The target is a universal stress protein from Halobacteria.

Target sequence: MDCILVAVDDSPEARNALDYALEQFPDATIRVIHVPEFTSGSFDMDAEATVTEQAEQQAADVLEHARELAAERGRPIETEVVFGHPAKATLAYADDNDIEQIVVGSRGQGGMKRILLGSVAETIMRRADCPVTVVR

Starting binder sequence: SKEEEYDKAFDSFMKLLKKYLKEDRLPTEKDIKEIFNSKEYKKLASFYKPLPNPPGPPGGPPFTIDKNGVITFWNNDRV

In silico complex, binder last:
Amino acid sequence: MDCILVAVDDSPEARNALDYALEQFPDATIRVIHVPEFTSGSFDMDAEATVTEQAEQQAADVLEHARELAAERGRPIETEVVFGHPAKATLAYADDNDIEQIVVGSRGQGGMKRILLGSVAETIMRRADCPVTVVR
Amino acid sequence: SKEEEYDKAFDSFMKLLKKYLKEDRLPTEKDIKEIFNSKEYKKLASFYKPLPNPPGPPGGPPFTIDKNGVITFWNNDRV
Repeated sequence: MDCILVAVDDSPEARNALDYALEQFPDATIRVIHVPEFTSGSFDMDAEATVTEQAEQQAADVLEHARELAAERGRPIETEVVFGHPAKATLAYADDNDIEQIVVGSRGQGGMKRILLGSVAETIMRRADCPVTVVR
Repeated sequence: SKEEEYDKAFDSFMKLLKKYLKEDRLPTEKDIKEIFNSKEYKKLASFYKPLPNPPGPPGGPPFTIDKNGVITFWNNDRV
């Protein structure tokens, strides 16, 4: 049984990537991860704990949205929060879990409109040891 | 080094590919043909073993682009 990794955030491209994976791999185990980013905020050390809680809550929301999309299609998915740099964490996860193929959106949350292929997607394409599918 | 040459080939191909990635239209069959005939593509493809039954045209690039602009990079047999 093939295991397909989808890395998601709240971007439209990530939703399209998950839709693609569910449609194209009906017999595979679909594993969805989110790698939260700690956005730069104040350098206040007390604010660091609050930023971590917000990142964890956002990650839970992202993965709940993924579960809702999969449920609409009658599909089970496995979900996990993974910490680290988005591209590196996704690549390491794929290696550690014998992922057959990675599916990602072409841009992530907050990507510039004129950039149609974000640096995370490009890095994953460049470095992965398995096929990588990039969805607009 | 081989990794440095790969990175240069990858960068050159990505720069080319981004010229065809447009926000409000999908790449045409002509665009895809131009991409796959480019020297940038051929150089990048030279770093990969040909797939036995490639999902793209015969003579197999490591890359496919479908009618919806979905790109798959078949990079599992780099040489």

All structures and effects on binding described here were computed, not measured.

The first design combined the binder mutations D31→E, F63→L and N76→Y, and predicted affinity increased. In the loop after the binder's second strand, N76 had only grazed target D129 and P131, whereas the tyrosine rested against P131. Aromatic rings pair well with proline, so this contact plausibly helped, though it was not tested separately. L63, in the first strand, gave up the phenylalanine's contact with target M125, and position 31 in the second helix stayed clear of the target. The design became the current lead, with all three mutations carried forward.

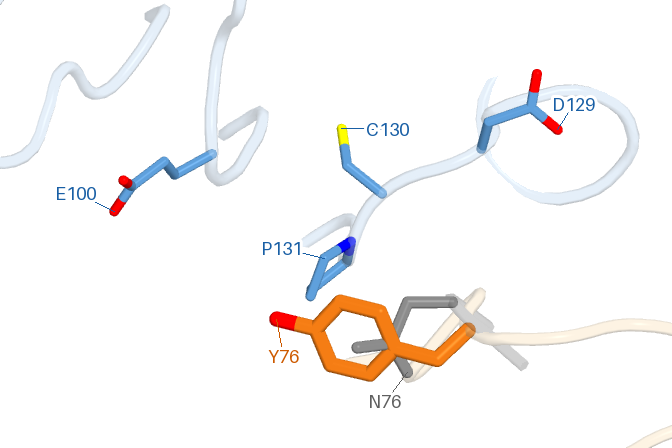
N76→Y near target E100, D129, C130 and P131, with the old side chain in gray, the new one in orange and target residues in blue. The close-ups each come from a single predicted structure, whose polar contacts are dashed; a bond that most other predictions lack is treated as absent in the text.

F10→D and G69→Q together were predicted to be severely damaging. F10, on the binder's first helix, had lain against E122, M125 and R126 of a target helix, while G69 in the second strand had only brushed target V134 and R136. The mutant could not be placed reliably, so its contacts are unknown. Replacing a large nonpolar ring with a short acid beside E122 is a likely cause, but the bulk added at 69 may also have mattered.

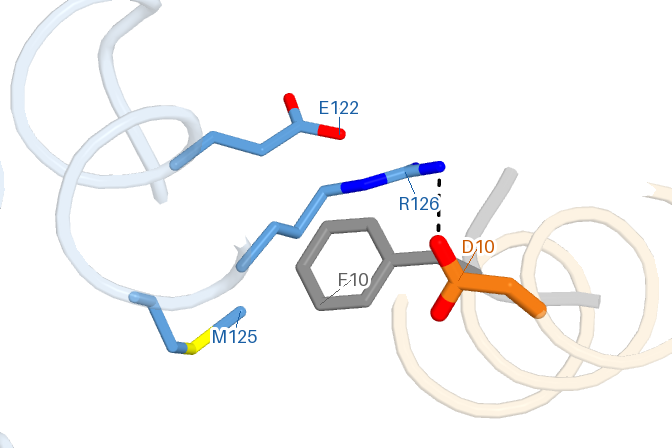
F10→D with target E122, M125 and R126.

The next design carried L21→Q, F73→T and N75→L, and was predicted to diminish binding. In the loop after the binder's first helix, residue 21 moved from target L116 to I115. T73 kept the contact with target M125 and the backbone pairing with V132, adding a hydrogen bond to the V132 backbone. N75 had hydrogen-bonded to the backbone of target M125 and A128, which a leucine side chain cannot do, and L75 leaned on C130 instead. The salt bridges from binder E3 to target R127 and binder K18 to target E122 also disappeared. New contacts from binder Y6, D24 and L26 apparently did not make up for these losses.

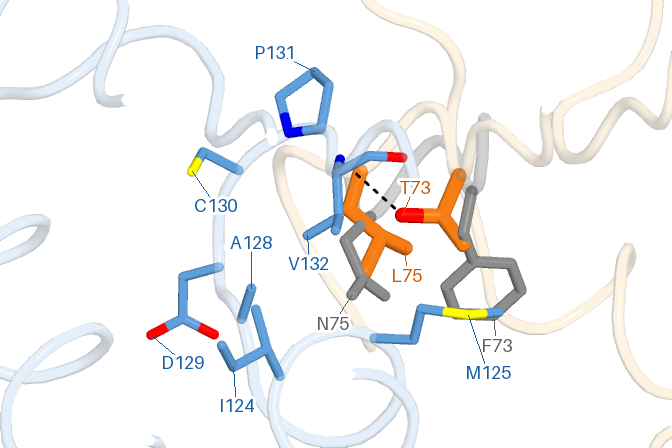
N75→L and F73→T beside target I124, M125 and A128 through V132.

Predicted affinity decreased with L21→A, R25→Q and T72→L. Binder T72 had formed a hydrogen bond with T133 on the target's strand, but leucine has no hydroxyl and only skimmed V132 and V134. A21 still reached target L116, and Q25 lost the arginine's faint contact with target R136. The binder also shifted, separating its K18, K22 and E23 from target L117, R136 and L116, respectively. The missing threonine bond is a reasonable suspect, although the shorter side chain at 21 could have loosened the loop too.

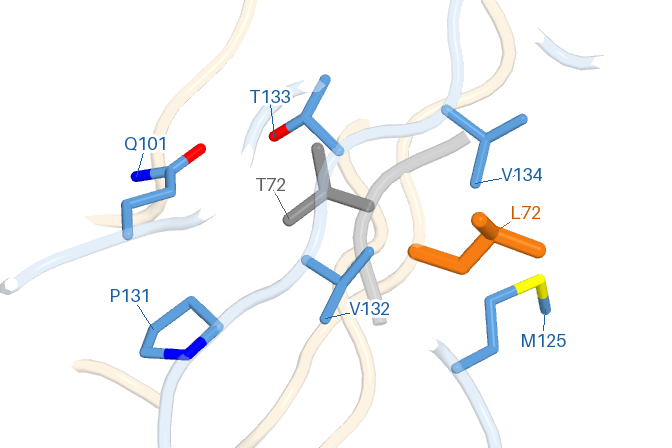
T72→L with target Q101, M125 and P131 through V134.

The single mutation D11→L was predicted to be tolerated, with no clear gain or loss. On the first helix, D11 had made a salt bridge with target R126 while sitting close to the like-charged E122. Leucine made only glancing contact with either, so the lost attraction and the relieved repulsion may have offset each other. Elsewhere, binder Y6 and N75 each lost a hydrogen bond to the target backbone, and binder E23 gained a salt bridge with target R107. The current lead kept D11.

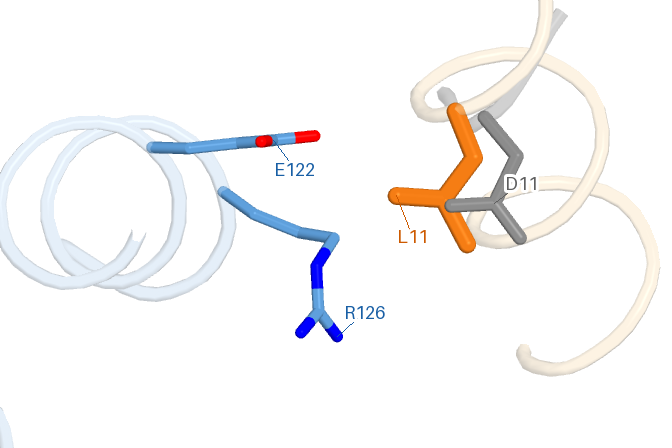
D11→L with target E122 and R126.

D77→G, also made alone, was predicted to boost binding. Neither residue at this position near the binder's C-terminus made lasting contact with the target. Binder F73 and N75 actually lost their contacts with target M125, while binder R78 moved away from the like-charged target R127. Glycine may have let the tail relax and ease that repulsion, but the contacts do not settle the cause. This design became the current lead.

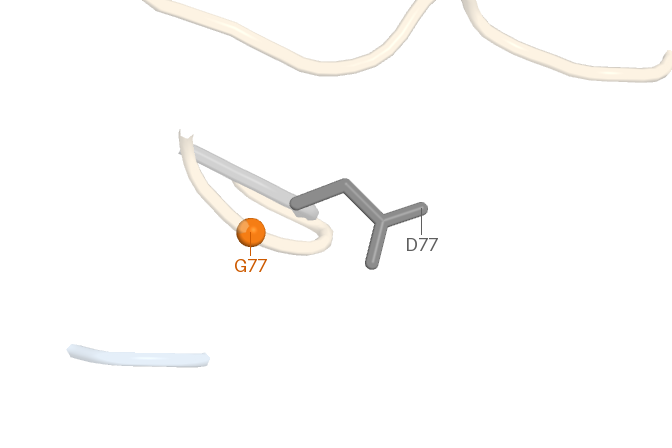
D77→G, with no target residue close enough to be drawn.

The calculation disfavored the combination of D11→K, L21→E and K22→Y. K11 faced target R126 with a like charge where there had been a salt bridge. E21 touched target I115 and L116 and made hydrogen bonds to the backbone of L116 and L117, but Y22 lost the bond that K22 had made through the backbone with target R136. Binder K18 also let go of target L117 and E122. Since leucine had been tolerated at 11, the added repulsion and the rearranged loop seem likelier causes than the missing D11 salt bridge.

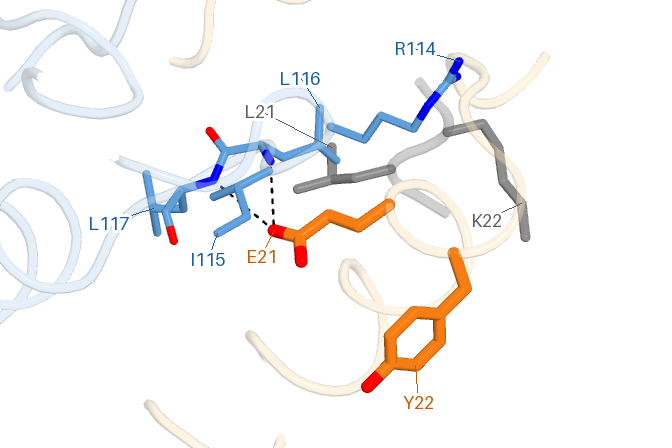
L21→E and K22→Y near target R114, I115, L116 and L117, with the old binder laid onto the new pose.

L26→K left predicted affinity essentially unchanged. This loop leucine had only just reached target R136, and the lysine made no persistent contact, so there was probably little to lose. Binder F10 slipped off target E122 without evident cost. The mutation was not kept.

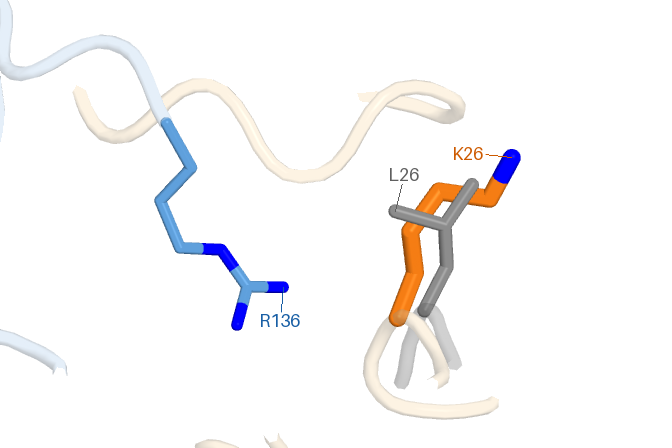
L26→K with target R136.

The calculation was indifferent to G56→H. Neither glycine nor histidine engaged the target from the binder's proline-rich loop, which suggests that the ring was accommodated away from the interface. Binder F10 again lost touch with target E122, and the current lead stayed as it was.

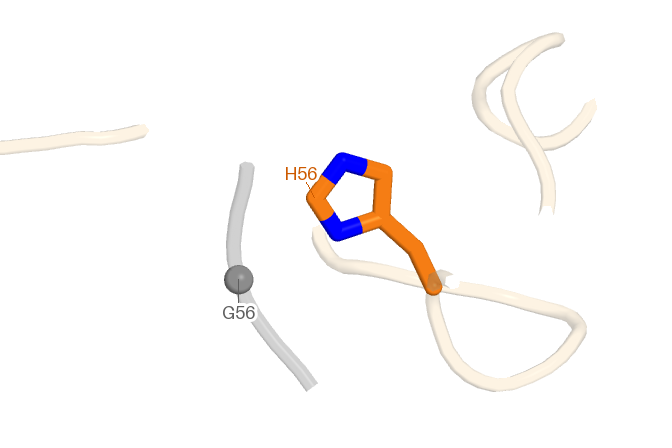
G56→H, with the old binder laid onto the new pose and no target residue near enough to show.

Three mutations on the first helix, E3→A, F10→Y and K18→R, were together predicted to be damaging. Y10 kept the ring's contacts with target E122, M125 and R126 and added hydrogen bonds to the backbone of E122 and R126. However, A3 could not form the salt bridge with target R127. R18 traded the lysine's salt bridge with target E122 and its nonpolar contact with L117 for a hydrogen bond to the L117 backbone. Binder R78 also returned to the vicinity of target R127. The poorer charge pairing may have outweighed the new hydrogen bonds, leaving the merit of tyrosine itself unresolved.

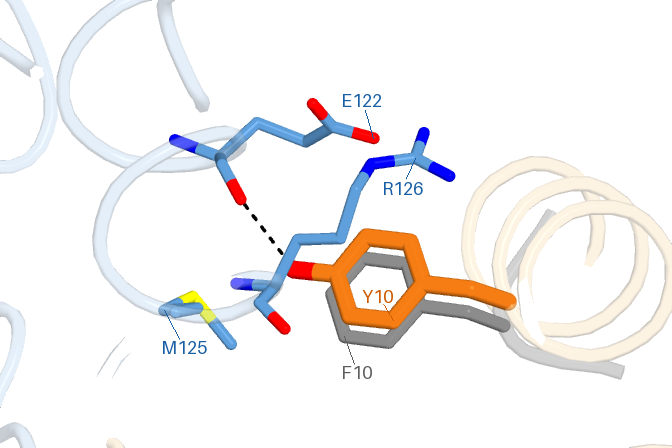
F10→Y with target E122, M125 and R126.

With Y6→A, I71→N and Y76→F, predicted affinity decreased sharply. Binder I71 had paired its backbone with target V134, joining the strands of the two proteins, whereas N71 lost that pairing and lay against R136. Asparagine favors strands much less than isoleucine does, which may explain the separation. A6 lost the tyrosine's hydrogen bond to the backbone of target R126, and F76 sat only loosely near P131. The whole binder shifted, breaking the bond between its T72 and target T133 and pulling M14 and K18 off target E122 and L117. Fresh contacts from binder Y48, L51 and W74 did not appear to compensate.

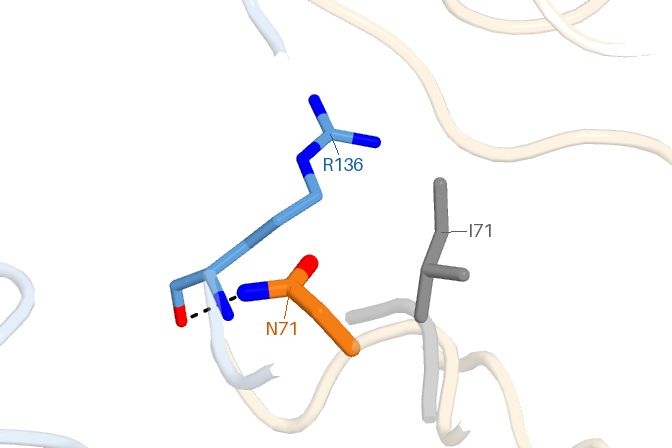
I71→N with target R136, the old binder laid onto the new pose.

The set E23→K, I32→V and P62→F was predicted to be neutral. Binder E23 had rested against K113 and L116 in a target loop, and the lysine touched neither. Positions 32, in the second helix, and 62, just before the first strand, were out of contact both before and after. The E23 contacts therefore seemed dispensable, and none of the three mutations was retained.

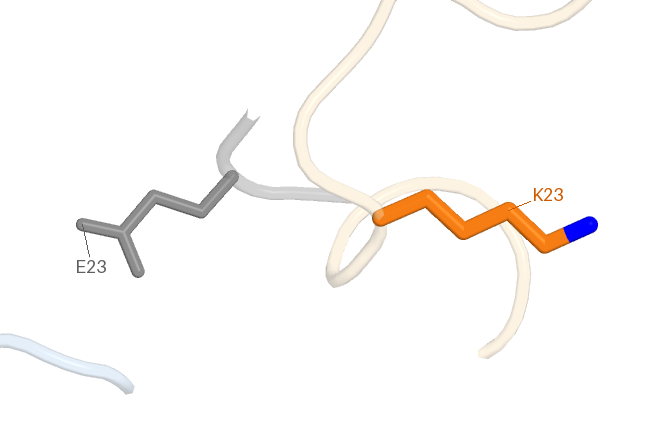
E23→K, with the old binder laid onto the new pose and no target residue within drawing range.

L26→K, P54→E and Y76→G were jointly disfavored by the calculation. Glycine removed the ring that had covered target P131, while neither K26 nor E54 engaged the target. On the first helix, binder E3 lost its salt bridge with target R127 and Y6 its hydrogen bond to R126. L26→K had been neutral alone, so the loss of Y76 is the more direct explanation, though P54→E could have altered the proline-rich loop.

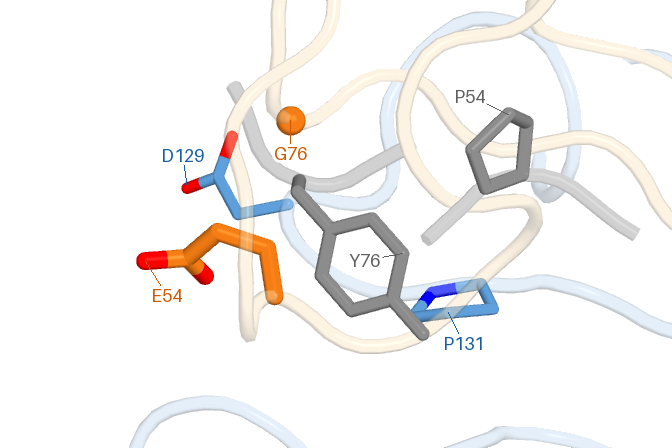
Y76→G and P54→E with target D129 and P131.

On its own, E23→K made no appreciable difference to predicted affinity. The contacts with target K113 and L116 were lost again, and nothing else changed at the interface. This supported the inference that the glutamate contributed little there. The current lead retained E23.

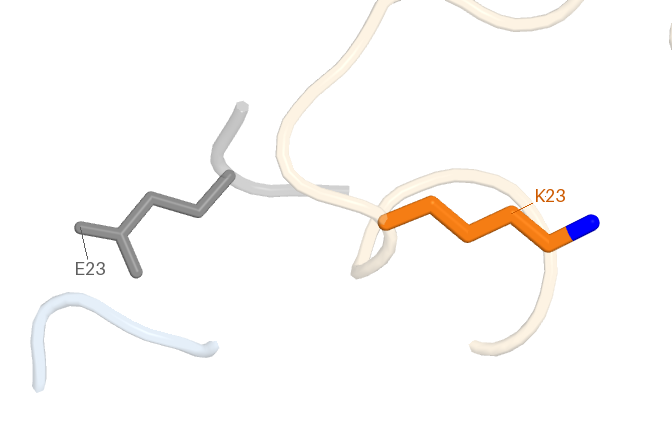
E23→K, the old binder laid onto the new pose, with no target residue close enough to appear.

The pair P62→F and F73→V was predicted to be advantageous. Position 62 remained away from the target, and V73 kept the backbone pairing with target V132 that F73 had made, so the contacts offer no explanation. Valine is branched at its beta carbon and suits strands, and it may have steadied this part of the binder. P62→F had shown no benefit in an earlier combination, which points toward the valine without isolating it. Both mutations entered the current lead.

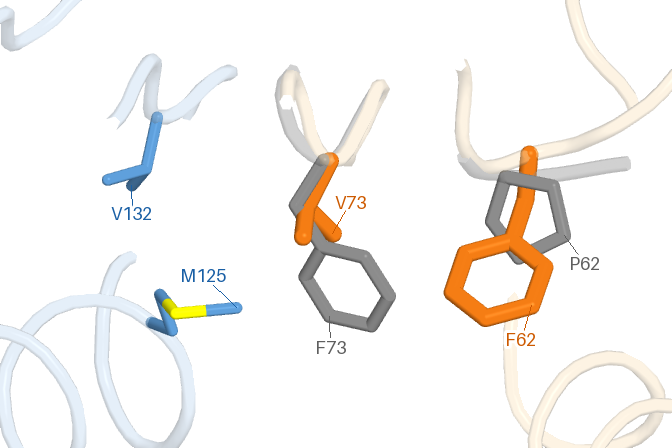
F73→V and P62→F with target M125 and V132.

Predicted affinity held about level with I32→V, F36→L and the reversion V73→F. The two mutations in the second helix lay outside the interface. The restored phenylalanine kept the pairing with target V132 and reached M125, and binder M14 gained a contact with target L117, while binder F10 and N75 lost theirs with target E122 and D129. Any advantage of valine at 73 thus seemed modest or dependent on the other residues. The current lead was unchanged.

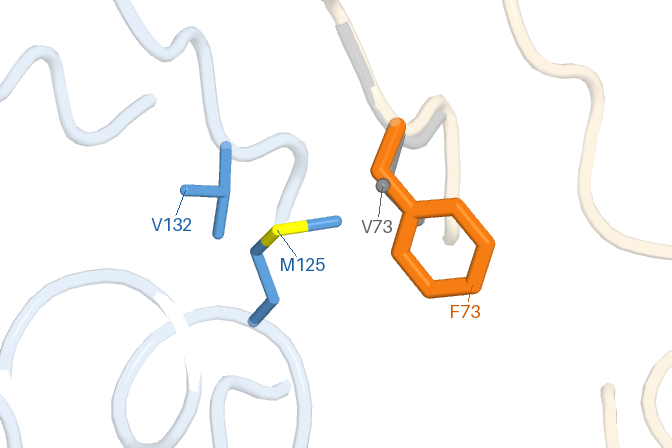
V73→F with target M125 and V132.

A related design, with L26→K, I32→V and V73→F, was predicted to diminish binding. K26 grazed target R136 as leucine had, and V32 stayed out of contact. F73 again touched target M125 and paired with V132, and binder N75 gained contact with target C130, including a hydrogen bond to its backbone. These added contacts do not explain the decline. Each mutation had appeared in a neutral design, so none could be blamed alone, but the larger ring at 73 again brought no predicted gain.

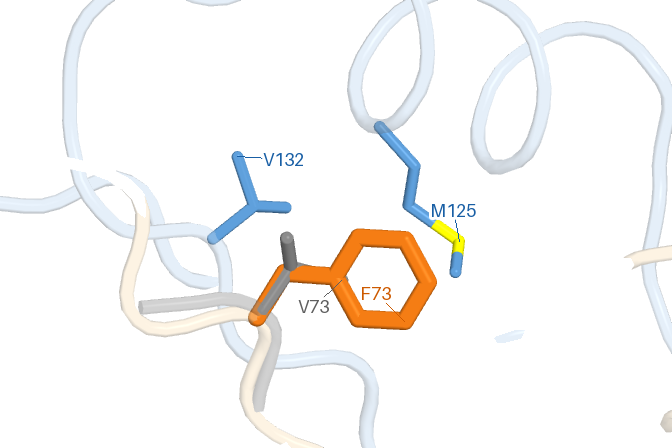
V73→F beside target M125 and V132.

The best design overall carried D31→E, P62→F, F63→L, F73→V, N76→Y and D77→G. The calculation favored it strongly over the starting binder and modelled its interface with confidence.

Final binder sequence: SKEEEYDKAFDSFMKLLKKYLKEDRLPTEKEIKEIFNSKEYKKLASFYKPLPNPPGPPGGPFLTIDKNGVITVWNYGRV

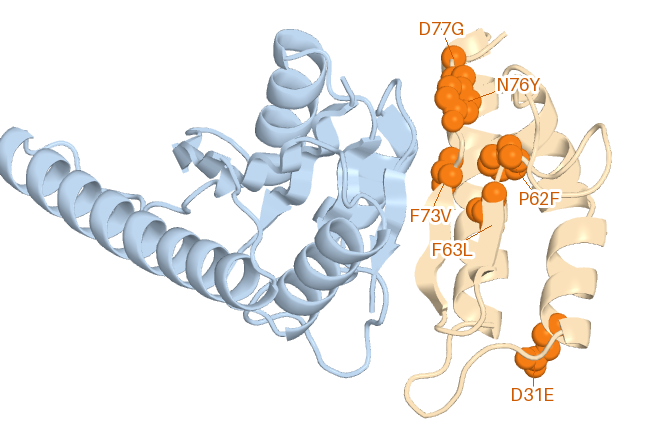
The whole final complex, with the target in pale blue, the binder in pale orange and the side chains that differ from the start as orange spheres.

Against this target, the predictions favor a binder that holds a strand and a helix at once. Binder positions 71 and 73 pair their backbones with target V134 and V132, and strand-forming residues such as isoleucine and valine suit them. Alongside, V70 covers target Y20 and V135, and the T72 hydroxyl bonds to T133. Just past the strand, the favored designs have N75 bonding to the target backbone and aromatic rings at 74 and 76 against P131, followed by glycine at 77.

On the binder's first helix, the predictions favor a large ring at 10 over target E122, M125 and R126, acids at 3 and 7 facing the arginines R126 and R127, and lysine at 18 facing E122 and L117. The following loop keeps leucine at 21 against target L116. Positions 23, 26 and 56 each accepted a substitution, and 11 accepted leucine.

The changes to avoid, all inferred from designs with several mutations, are an acid at 10, a positive charge at 11, a poor strand former at 71, and loss of the hydroxyl at 72, the amide at 75, the ring at 76 or the salt bridges at 3 and 18. Additional contacts did not reliably raise predicted affinity, particularly when these existing ones were given up.